The target was the outer membrane lipoprotein Blc: MKNLSPLTIVDKVDLSRYLGNWYEIARYPNRFQKGCLKSRATYAMREDGRIAVINECTDEKTGKLRQAKGKAWVVDTTTNAKLKVSFFWPFSGDYWIVELGRDYEYAVIGHPKRTYLWILSRETVMGDDLFDAIVSRLAKQGYDPSRLIRTDHS

The starting design was a 77-residue minibinder: EDFEEPVFPIAFQPRDEEDFREKKRLFQSALRKFRGGSPNEEKRLAAIRALAEAPTREEFSRRLREAQAFIEELDRQ

In silico complex, binder last:
Amino acid sequence: MKNLSPLTIVDKVDLSRYLGNWYEIARYPNRFQKGCLKSRATYAMREDGRIAVINECTDEKTGKLRQAKGKAWVVDTTTNAKLKVSFFWPFSGDYWIVELGRDYEYAVIGHPKRTYLWILSRETVMGDDLFDAIVSRLAKQGYDPSRLIRTDHS
Amino acid sequence: EDFEEPVFPIAFQPRDEEDFREKKRLFQSALRKFRGGSPNEEKRLAAIRALAEAPTREEFSRRLREAQAFIEELDRQ
């Protein structure tokens, strides 16, 4: 097993098709989403060519909406699959689209260090067959599926 | 690293005292590492300083809402 596959990304993303609403289906645990339920994101094109980002979740203790607005921009125009996201300068993070459904129905967001992972869907529920297939492929890419937390939108 | 933000980032309002203290430490760290050069960078650093110096979670939350609106205004310039 010494020849692990390198981290892959999608070859080409049509950013206009990528915009709109995305629901989190699963993620790795991270300190920024502690206490977040029903996490979701909305992406829209800005006049300056960057992407407006709205991340939302429901606070598990109060039931109130938590919202953060930020921006994203492409750092690799060959693929459009490597982006930076920032909600407050000077902080930014790597947003790598490592899988994307043929019809843009799901997306997997990773990180070059494999320290973050999100599985996103246009729908609040993902079928088990698709989810299991995604998880199997991610394991071959060096991600640990046992760390995934499933997100419930009910 | 202190400056990395995942998809769901530091800009969320703190949910409890532990989260407040963690976020405050991140802004304190940013303040130590960045020096402004342009007028816009100086304005951003002032907002970071206000967050790093917030004495309570309530003040931090108020200042964060104000800073987000302010940063959005700067980004349109």

The site on the target combined strand residues, including Asn55, Tyr95 and Trp118, with loops carrying Phe32 and an aromatic-rich run from Phe87 to Phe91. The binder laid its N-terminal loop along the strands and set three helices around that run. Every structure and outcome here came from computation, and none from experiment.

The first trial changed phenylalanine 3 to lysine and leucine 45 to methionine, and the predicted consequence for complex formation was no real difference. Lys3, in the binder's loop, gave up packing on target Phe91, while Met45, in helix 2, kept a greasy side chain on target Trp89. Neither change was kept.

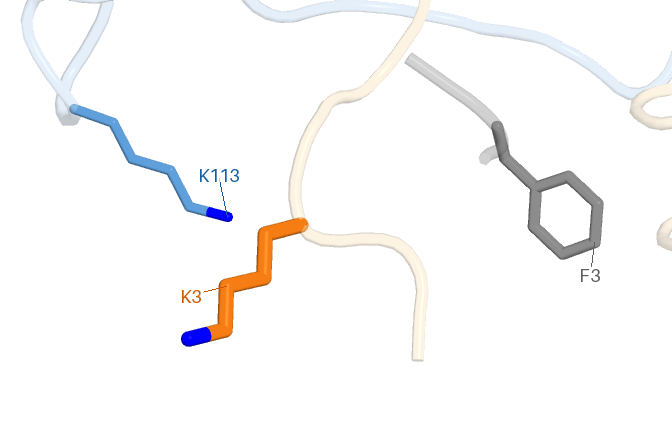
Phenylalanine 3 to lysine near target Lys113, with the old binder laid onto the new pose, the old side chain gray, the new one orange and target residues blue. In every panel, a dashed line is a polar contact in that particular model; the text goes by what most predictions agree on, which may be fewer bonds.

With glutamate 22 changed to tyrosine, predicted affinity was maintained. This helix 1 position traded its salt bridge with target Arg31 for ring packing on Arg31 and Phe32, apparently an even exchange. The starting design stayed in place.

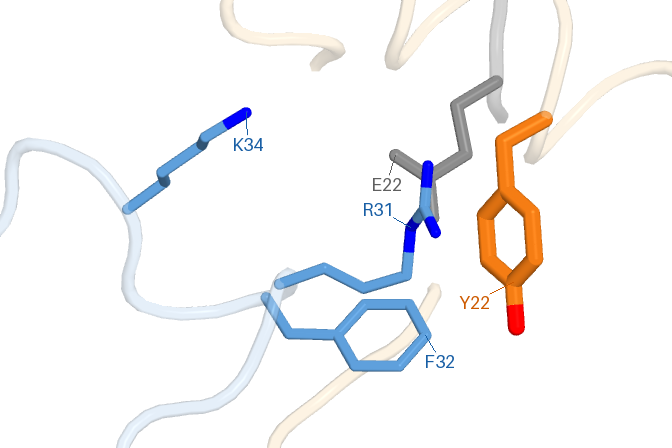
Glutamate 22 to tyrosine, with target Arg31, Phe32 and Lys34.

Given phenylalanine 12 to leucine and lysine 23 to tyrosine, the binder's modelled grip held steady. The smaller loop residue lost its contacts around target Cys36, Arg66 and Ala68, while Tyr23 reached from helix 1 to target Arg31 and Phe32. Loss and gain may have cancelled, and the pair was set aside.

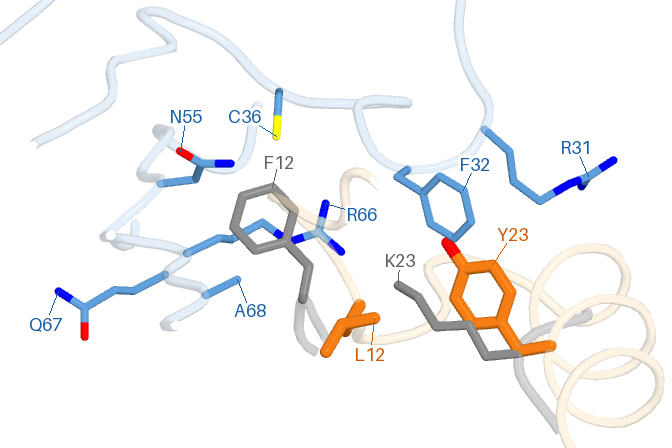
Phenylalanine 12 to leucine and lysine 23 to tyrosine, with target Arg31, Phe32, Cys36 and Arg66.

Phenylalanine 8 to isoleucine had essentially no effect on predicted binding. The ring had reached target Ser39, Arg40 and Ala41. The shorter isoleucine withdrew from these, kept target Gln33 and Trp118, and added Phe32. A ring seemed dispensable here, but the starting design remained the reference.

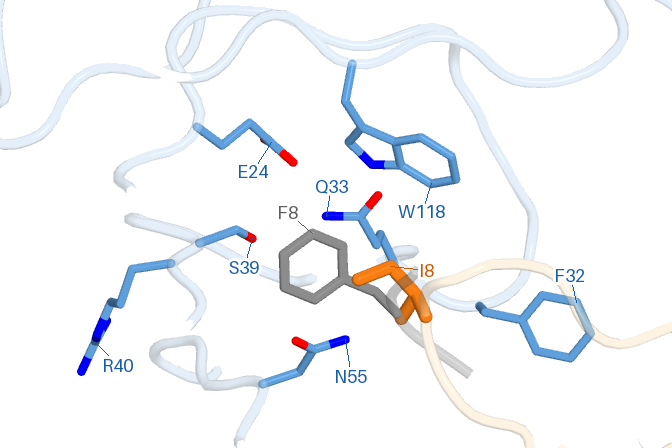
Phenylalanine 8 to isoleucine, with target Phe32, Gln33, Arg40 and Trp118.

A variant combining glutamate 5 to lysine, phenylalanine 8 to arginine, glutamate 41 to alanine and isoleucine 48 to valine showed a loss in predicted affinity. It could not be placed reliably on the target and was dropped. Binder Glu5 had hydrogen-bonded to the backbone of target Phe87, Phe8 had lain against target Trp118, and Ile48 against target Phe88 and Trp89; Glu41 had only grazed Trp89. Putting a charge at hydrophobic position 8 may have been costly, but the changes could not be separated.

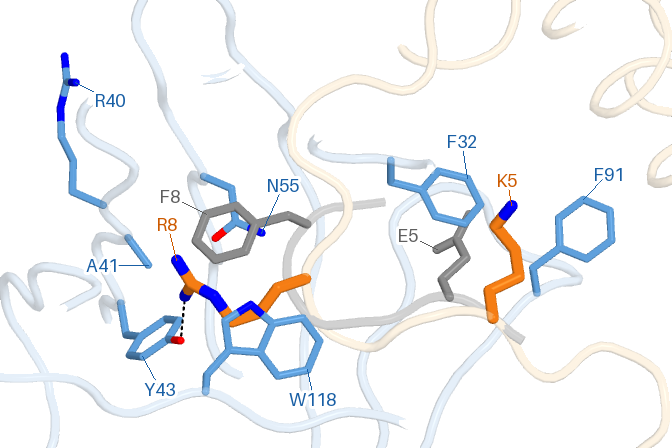
Glutamate 5 to lysine and phenylalanine 8 to arginine, with target Phe32, Phe91 and Trp118.

The next trial brought proline 6 to valine, valine 7 to tryptophan, arginine 44 to phenylalanine and glutamate 72 to tyrosine, and the computed consequence was a large loss. The variant had no trustworthy pose and was discarded. Binder Pro6 had rested on target Phe32 and Tyr116, Val7 on target Tyr95 and Trp118, and Arg44 on target Trp89, with Glu72 at the margin. Tryptophan may have crowded the space at position 7, though any of the changes could have contributed.

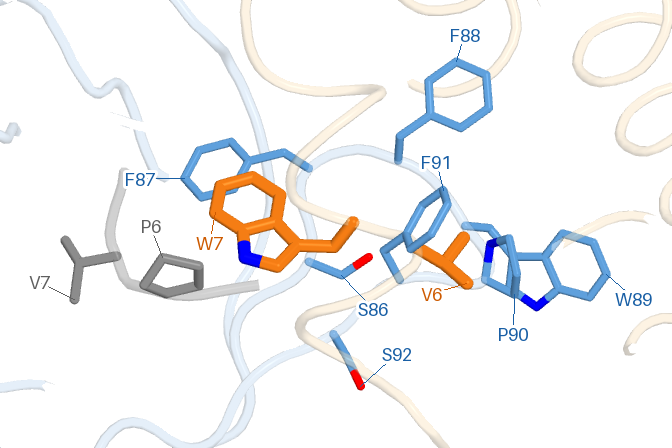
Valine 7 to tryptophan and proline 6 to valine, with the variant laid onto the earlier pose beside target Ser86 to Ser92.

Following isoleucine 48 to phenylalanine, predicted affinity decreased. Isoleucine had packed from helix 2 against target Phe88 and Trp89, and its replacement left the pose uncertain. A rigid ring was probably too bulky beside those aromatics, and isoleucine stayed.

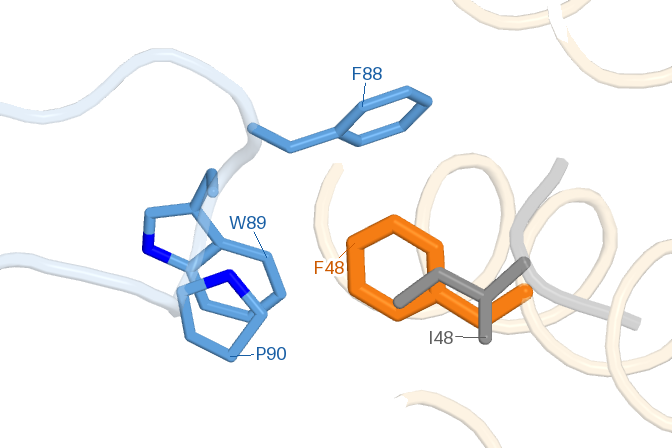
Isoleucine 48 to phenylalanine, with target Phe88, Trp89 and Pro90.

With phenylalanine 8 to isoleucine and alanine 30 to valine together, the modelled hold tightened. Ile8 made the same contacts as when tried alone, while Val30 presented more hydrophobic surface from helix 1 to alanine's partners, target Pro90 and Phe91. Since Ile8 alone had been neutral, the gain likely came from valine, by itself or in combination. This became the best design so far.

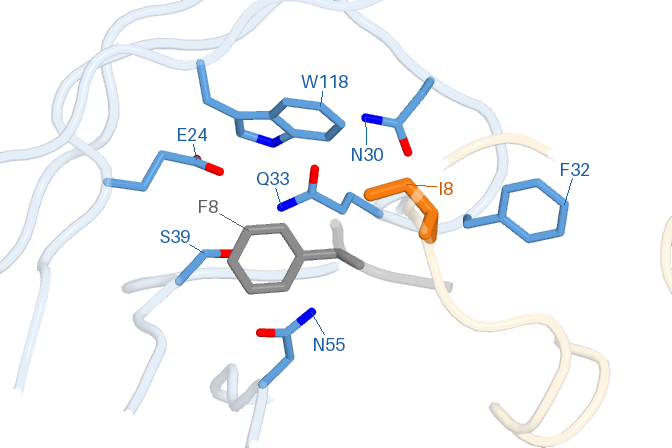
Phenylalanine 8 to isoleucine, with target Phe32, Gln33 and Trp118.

Valine 7 to proline with proline 9 to glycine was predicted to be favorable. Pro7 kept target Tyr95 and Trp118 and added Val85 and Asp94. Gly9 gave up packing on target Ala68 and Phe87 but made a backbone hydrogen bond to target Asn55. Shifting the rigid residue and adding a flexible one may have let the loop settle closer. Both were carried forward.

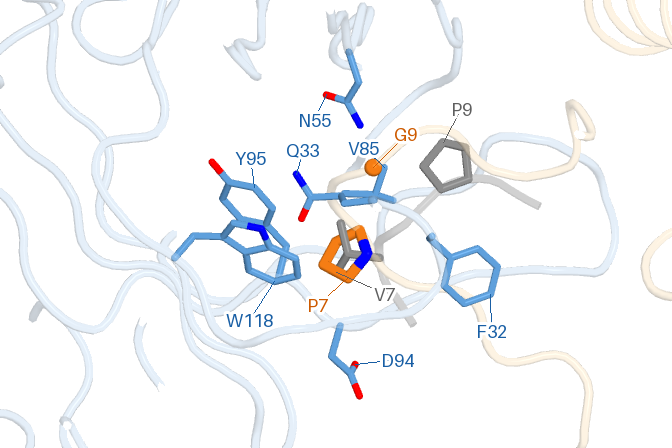
Valine 7 to proline and proline 9 to glycine, with target Asn55, Val85, Tyr95 and Trp118.

A variant carrying glutamate 5 to alanine, alanine 11 to asparagine, arginine 15 to valine and isoleucine 71 to asparagine showed a gain in predicted affinity. Ala5 lost the hydrogen bond to target Phe87, but kept backbone pairing with Ser92 and touched Phe32. Asn11 moved from target Phe87 to Ala68, and Asn71, in helix 3, largely let go of target Phe88. Val15 stayed on target Lys34 and removed a positive charge from a basic neighborhood, which may have helped. No change could be credited individually, and all were kept.

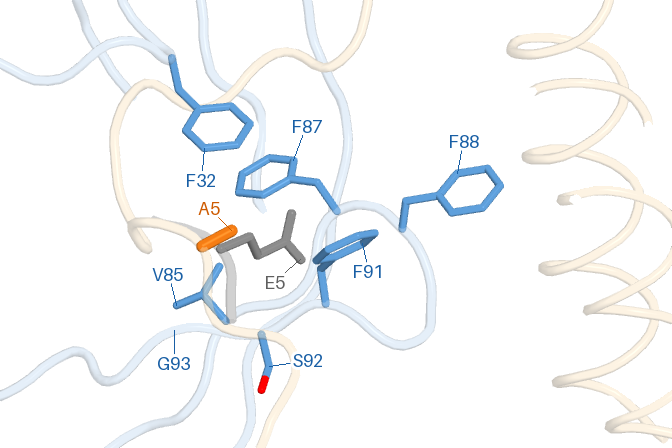
Glutamate 5 to alanine, with target Phe32, Phe87 and Ser92.

For phenylalanine 3 to histidine, the computed consequence was a loss. By now binder Phe3 packed on target Pro90 and Phe91 and paired its backbone with Ser92; the more polar histidine retained only Phe91. That expanded role might explain why replacing it mattered here, when the earlier lysine variant had been tolerated. Phenylalanine stayed.

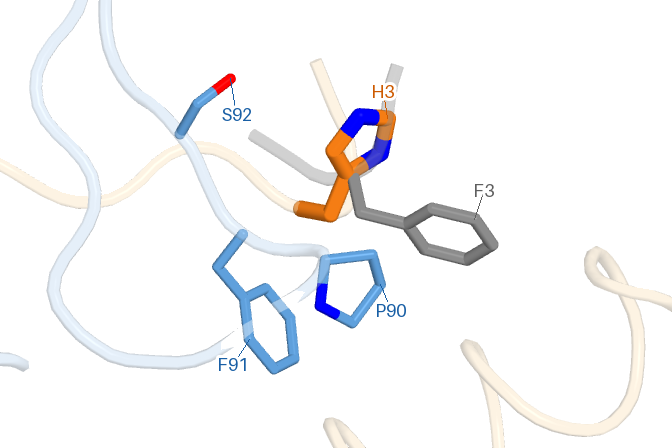
Phenylalanine 3 to histidine, with target Pro90, Phe91 and Ser92.

After phenylalanine 27 to tyrosine, predicted affinity fell sharply. The helix 1 ring still met target Phe88 and Phe91, so its partners alone did not explain the drop. The added hydroxyl may have been poorly accommodated among nonpolar rings, and the binder's loop contacts also shifted. The change was rejected.

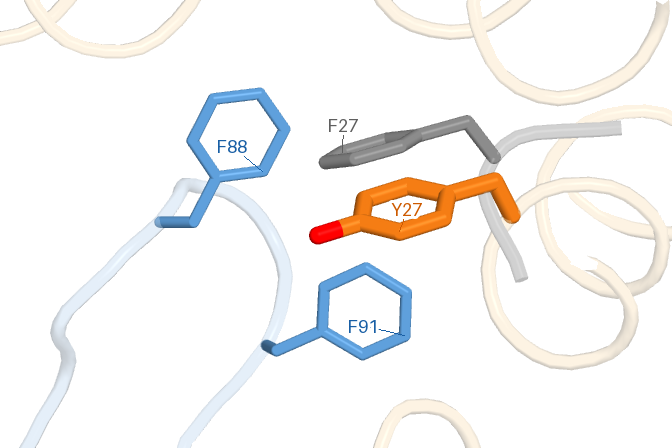
Phenylalanine 27 to tyrosine, with target Phe88 and Phe91.

With glutamate 72 changed to glutamine, the modelled hold loosened. This helix 3 residue went from no lasting contact to brushing target Lys69. Losing a negative charge near target lysines might have mattered, but the contacts offered no clear explanation. Glutamate was retained.

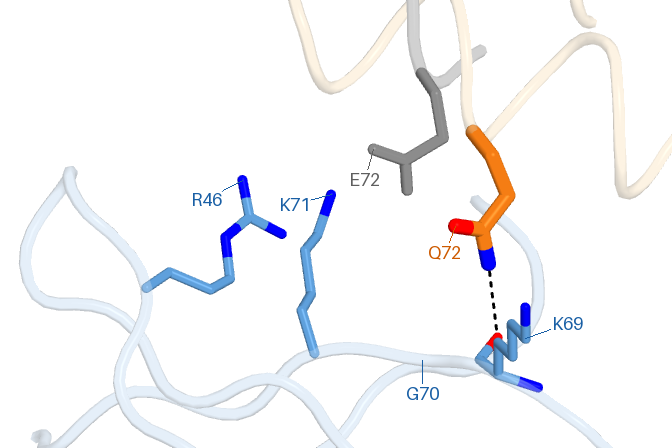
Glutamate 72 to glutamine, with target Lys69 and Lys71.

Isoleucine 10 to alanine was favorable in the prediction. Alanine still touched target Phe32 and Phe87, although the backbone hydrogen bond to Asn55 was lost. No new contact accounted for the gain; perhaps a methyl group fitted between the rings with less strain. This became the best design so far.

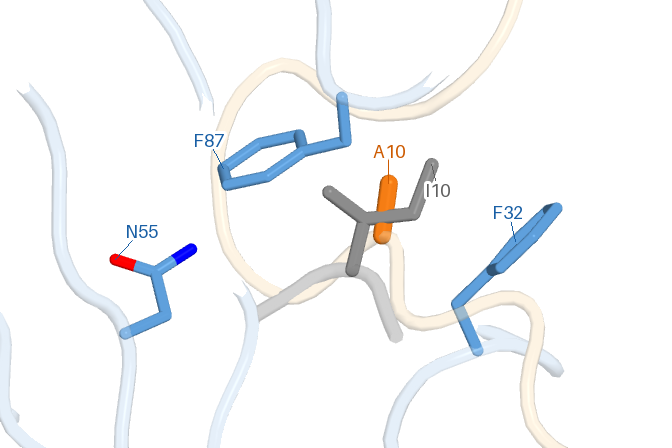
Isoleucine 10 to alanine, with target Phe32, Asn55 and Phe87.

The variant with glycine 9 to serine and asparagine 11 to leucine showed a large loss in predicted affinity. Ser9 pressed on target Phe32, which glycine had only skimmed, and Leu11 left target Ala68 for Phe32 and Phe88. Binder Phe12 lost those same rings, suggesting that leucine had displaced it, though neither change was tested alone. Both were dropped.

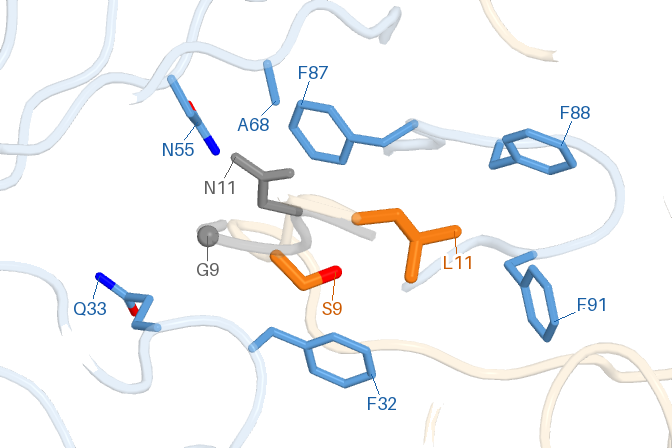
Asparagine 11 to leucine and glycine 9 to serine, with target Phe32, Ala68 and Phe88.

Changing isoleucine 8 back to phenylalanine made no real difference to predicted complex formation. The ring exchanged target Tyr95 and Ile109 for Glu24, Arg40, Ala41 and Leu120, while keeping Trp118. Once again either hydrophobic shape seemed to serve, and isoleucine stayed.

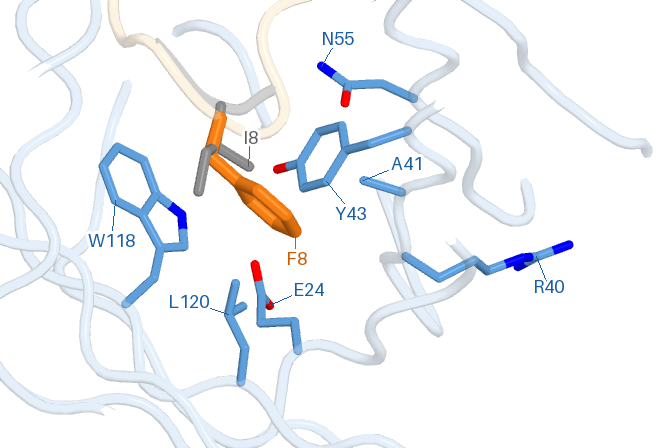
Isoleucine 8 to phenylalanine, with target Glu24, Arg40, Trp118 and Leu120.

Following leucine 51 to isoleucine, predicted affinity increased. Both side chains packed from helix 2 on target Phe88, but the variant gained hydrogen bonds from binder Gly9 to target Asn55 and from binder Asn11 to the backbone of target Gln67. The different branching may have adjusted how the binder sat. The change was kept.

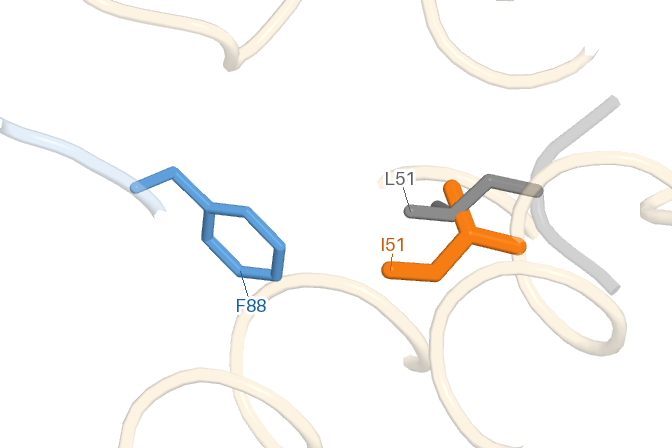
Leucine 51 to isoleucine, with target Phe88.

With arginine 44 to histidine and leucine 45 to serine, the modelled hold weakened. His44 still met target Trp89, but the small, polar Ser45 did not, and binder Ile48 lost target Phe88. Thinner cover over these aromatics was a plausible cause, although the changes were not separated. Neither was kept.

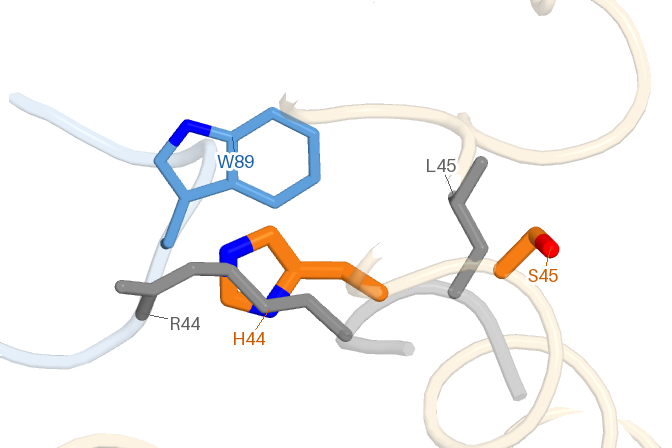
Arginine 44 to histidine and leucine 45 to serine, with target Trp89.

The best design overall was therefore the one completed by leucine 51 to isoleucine. It had a confidently modelled interface and was predicted to bind far better than the start.

Its sequence was: EDFEAPPIGANFQPVDEEDFREKKRLFQSVLRKFRGGSPNEEKRLAAIRAIAEAPTREEFSRRLREAQAFNEELDRQ

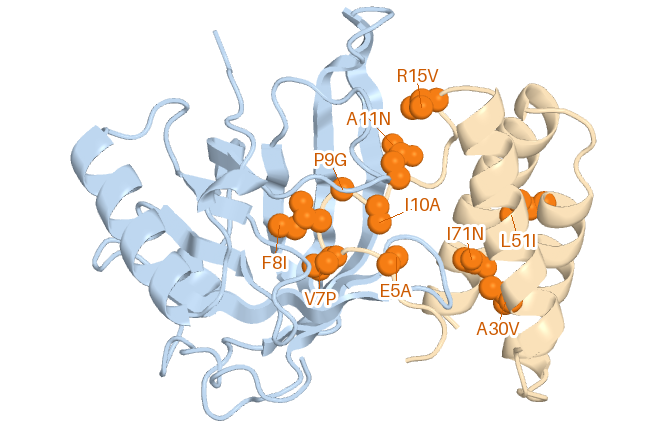
The final complex, with the target pale blue, the binder pale orange and side chains that differ from the start as orange spheres.

For this target, the predictions favored close nonpolar cover over Phe88, Trp89, Pro90 and Phe91. The binder supplied it with phenylalanines at 3, 12 and 27, valine at 30, leucine at 45 and isoleucines at 48 and 51. In its loop, the favored arrangement put prolines at 6 and 7 and isoleucine or phenylalanine at 8 against target Trp118, followed by small residues at 9 and 10. Hydrogen bonds to target Ser92, Asn55 and Gln67 accompanied that packing, the last from binder Asn11.

The predictions argued against a hydroxyl on the binder's ring at 27, histidine at 3, a ring at 48 and glutamine in place of Glu72. Less certainly, because they came in combinations, they disfavored charge at 8, great bulk at 7, leucine at 11 and a small polar residue at 45.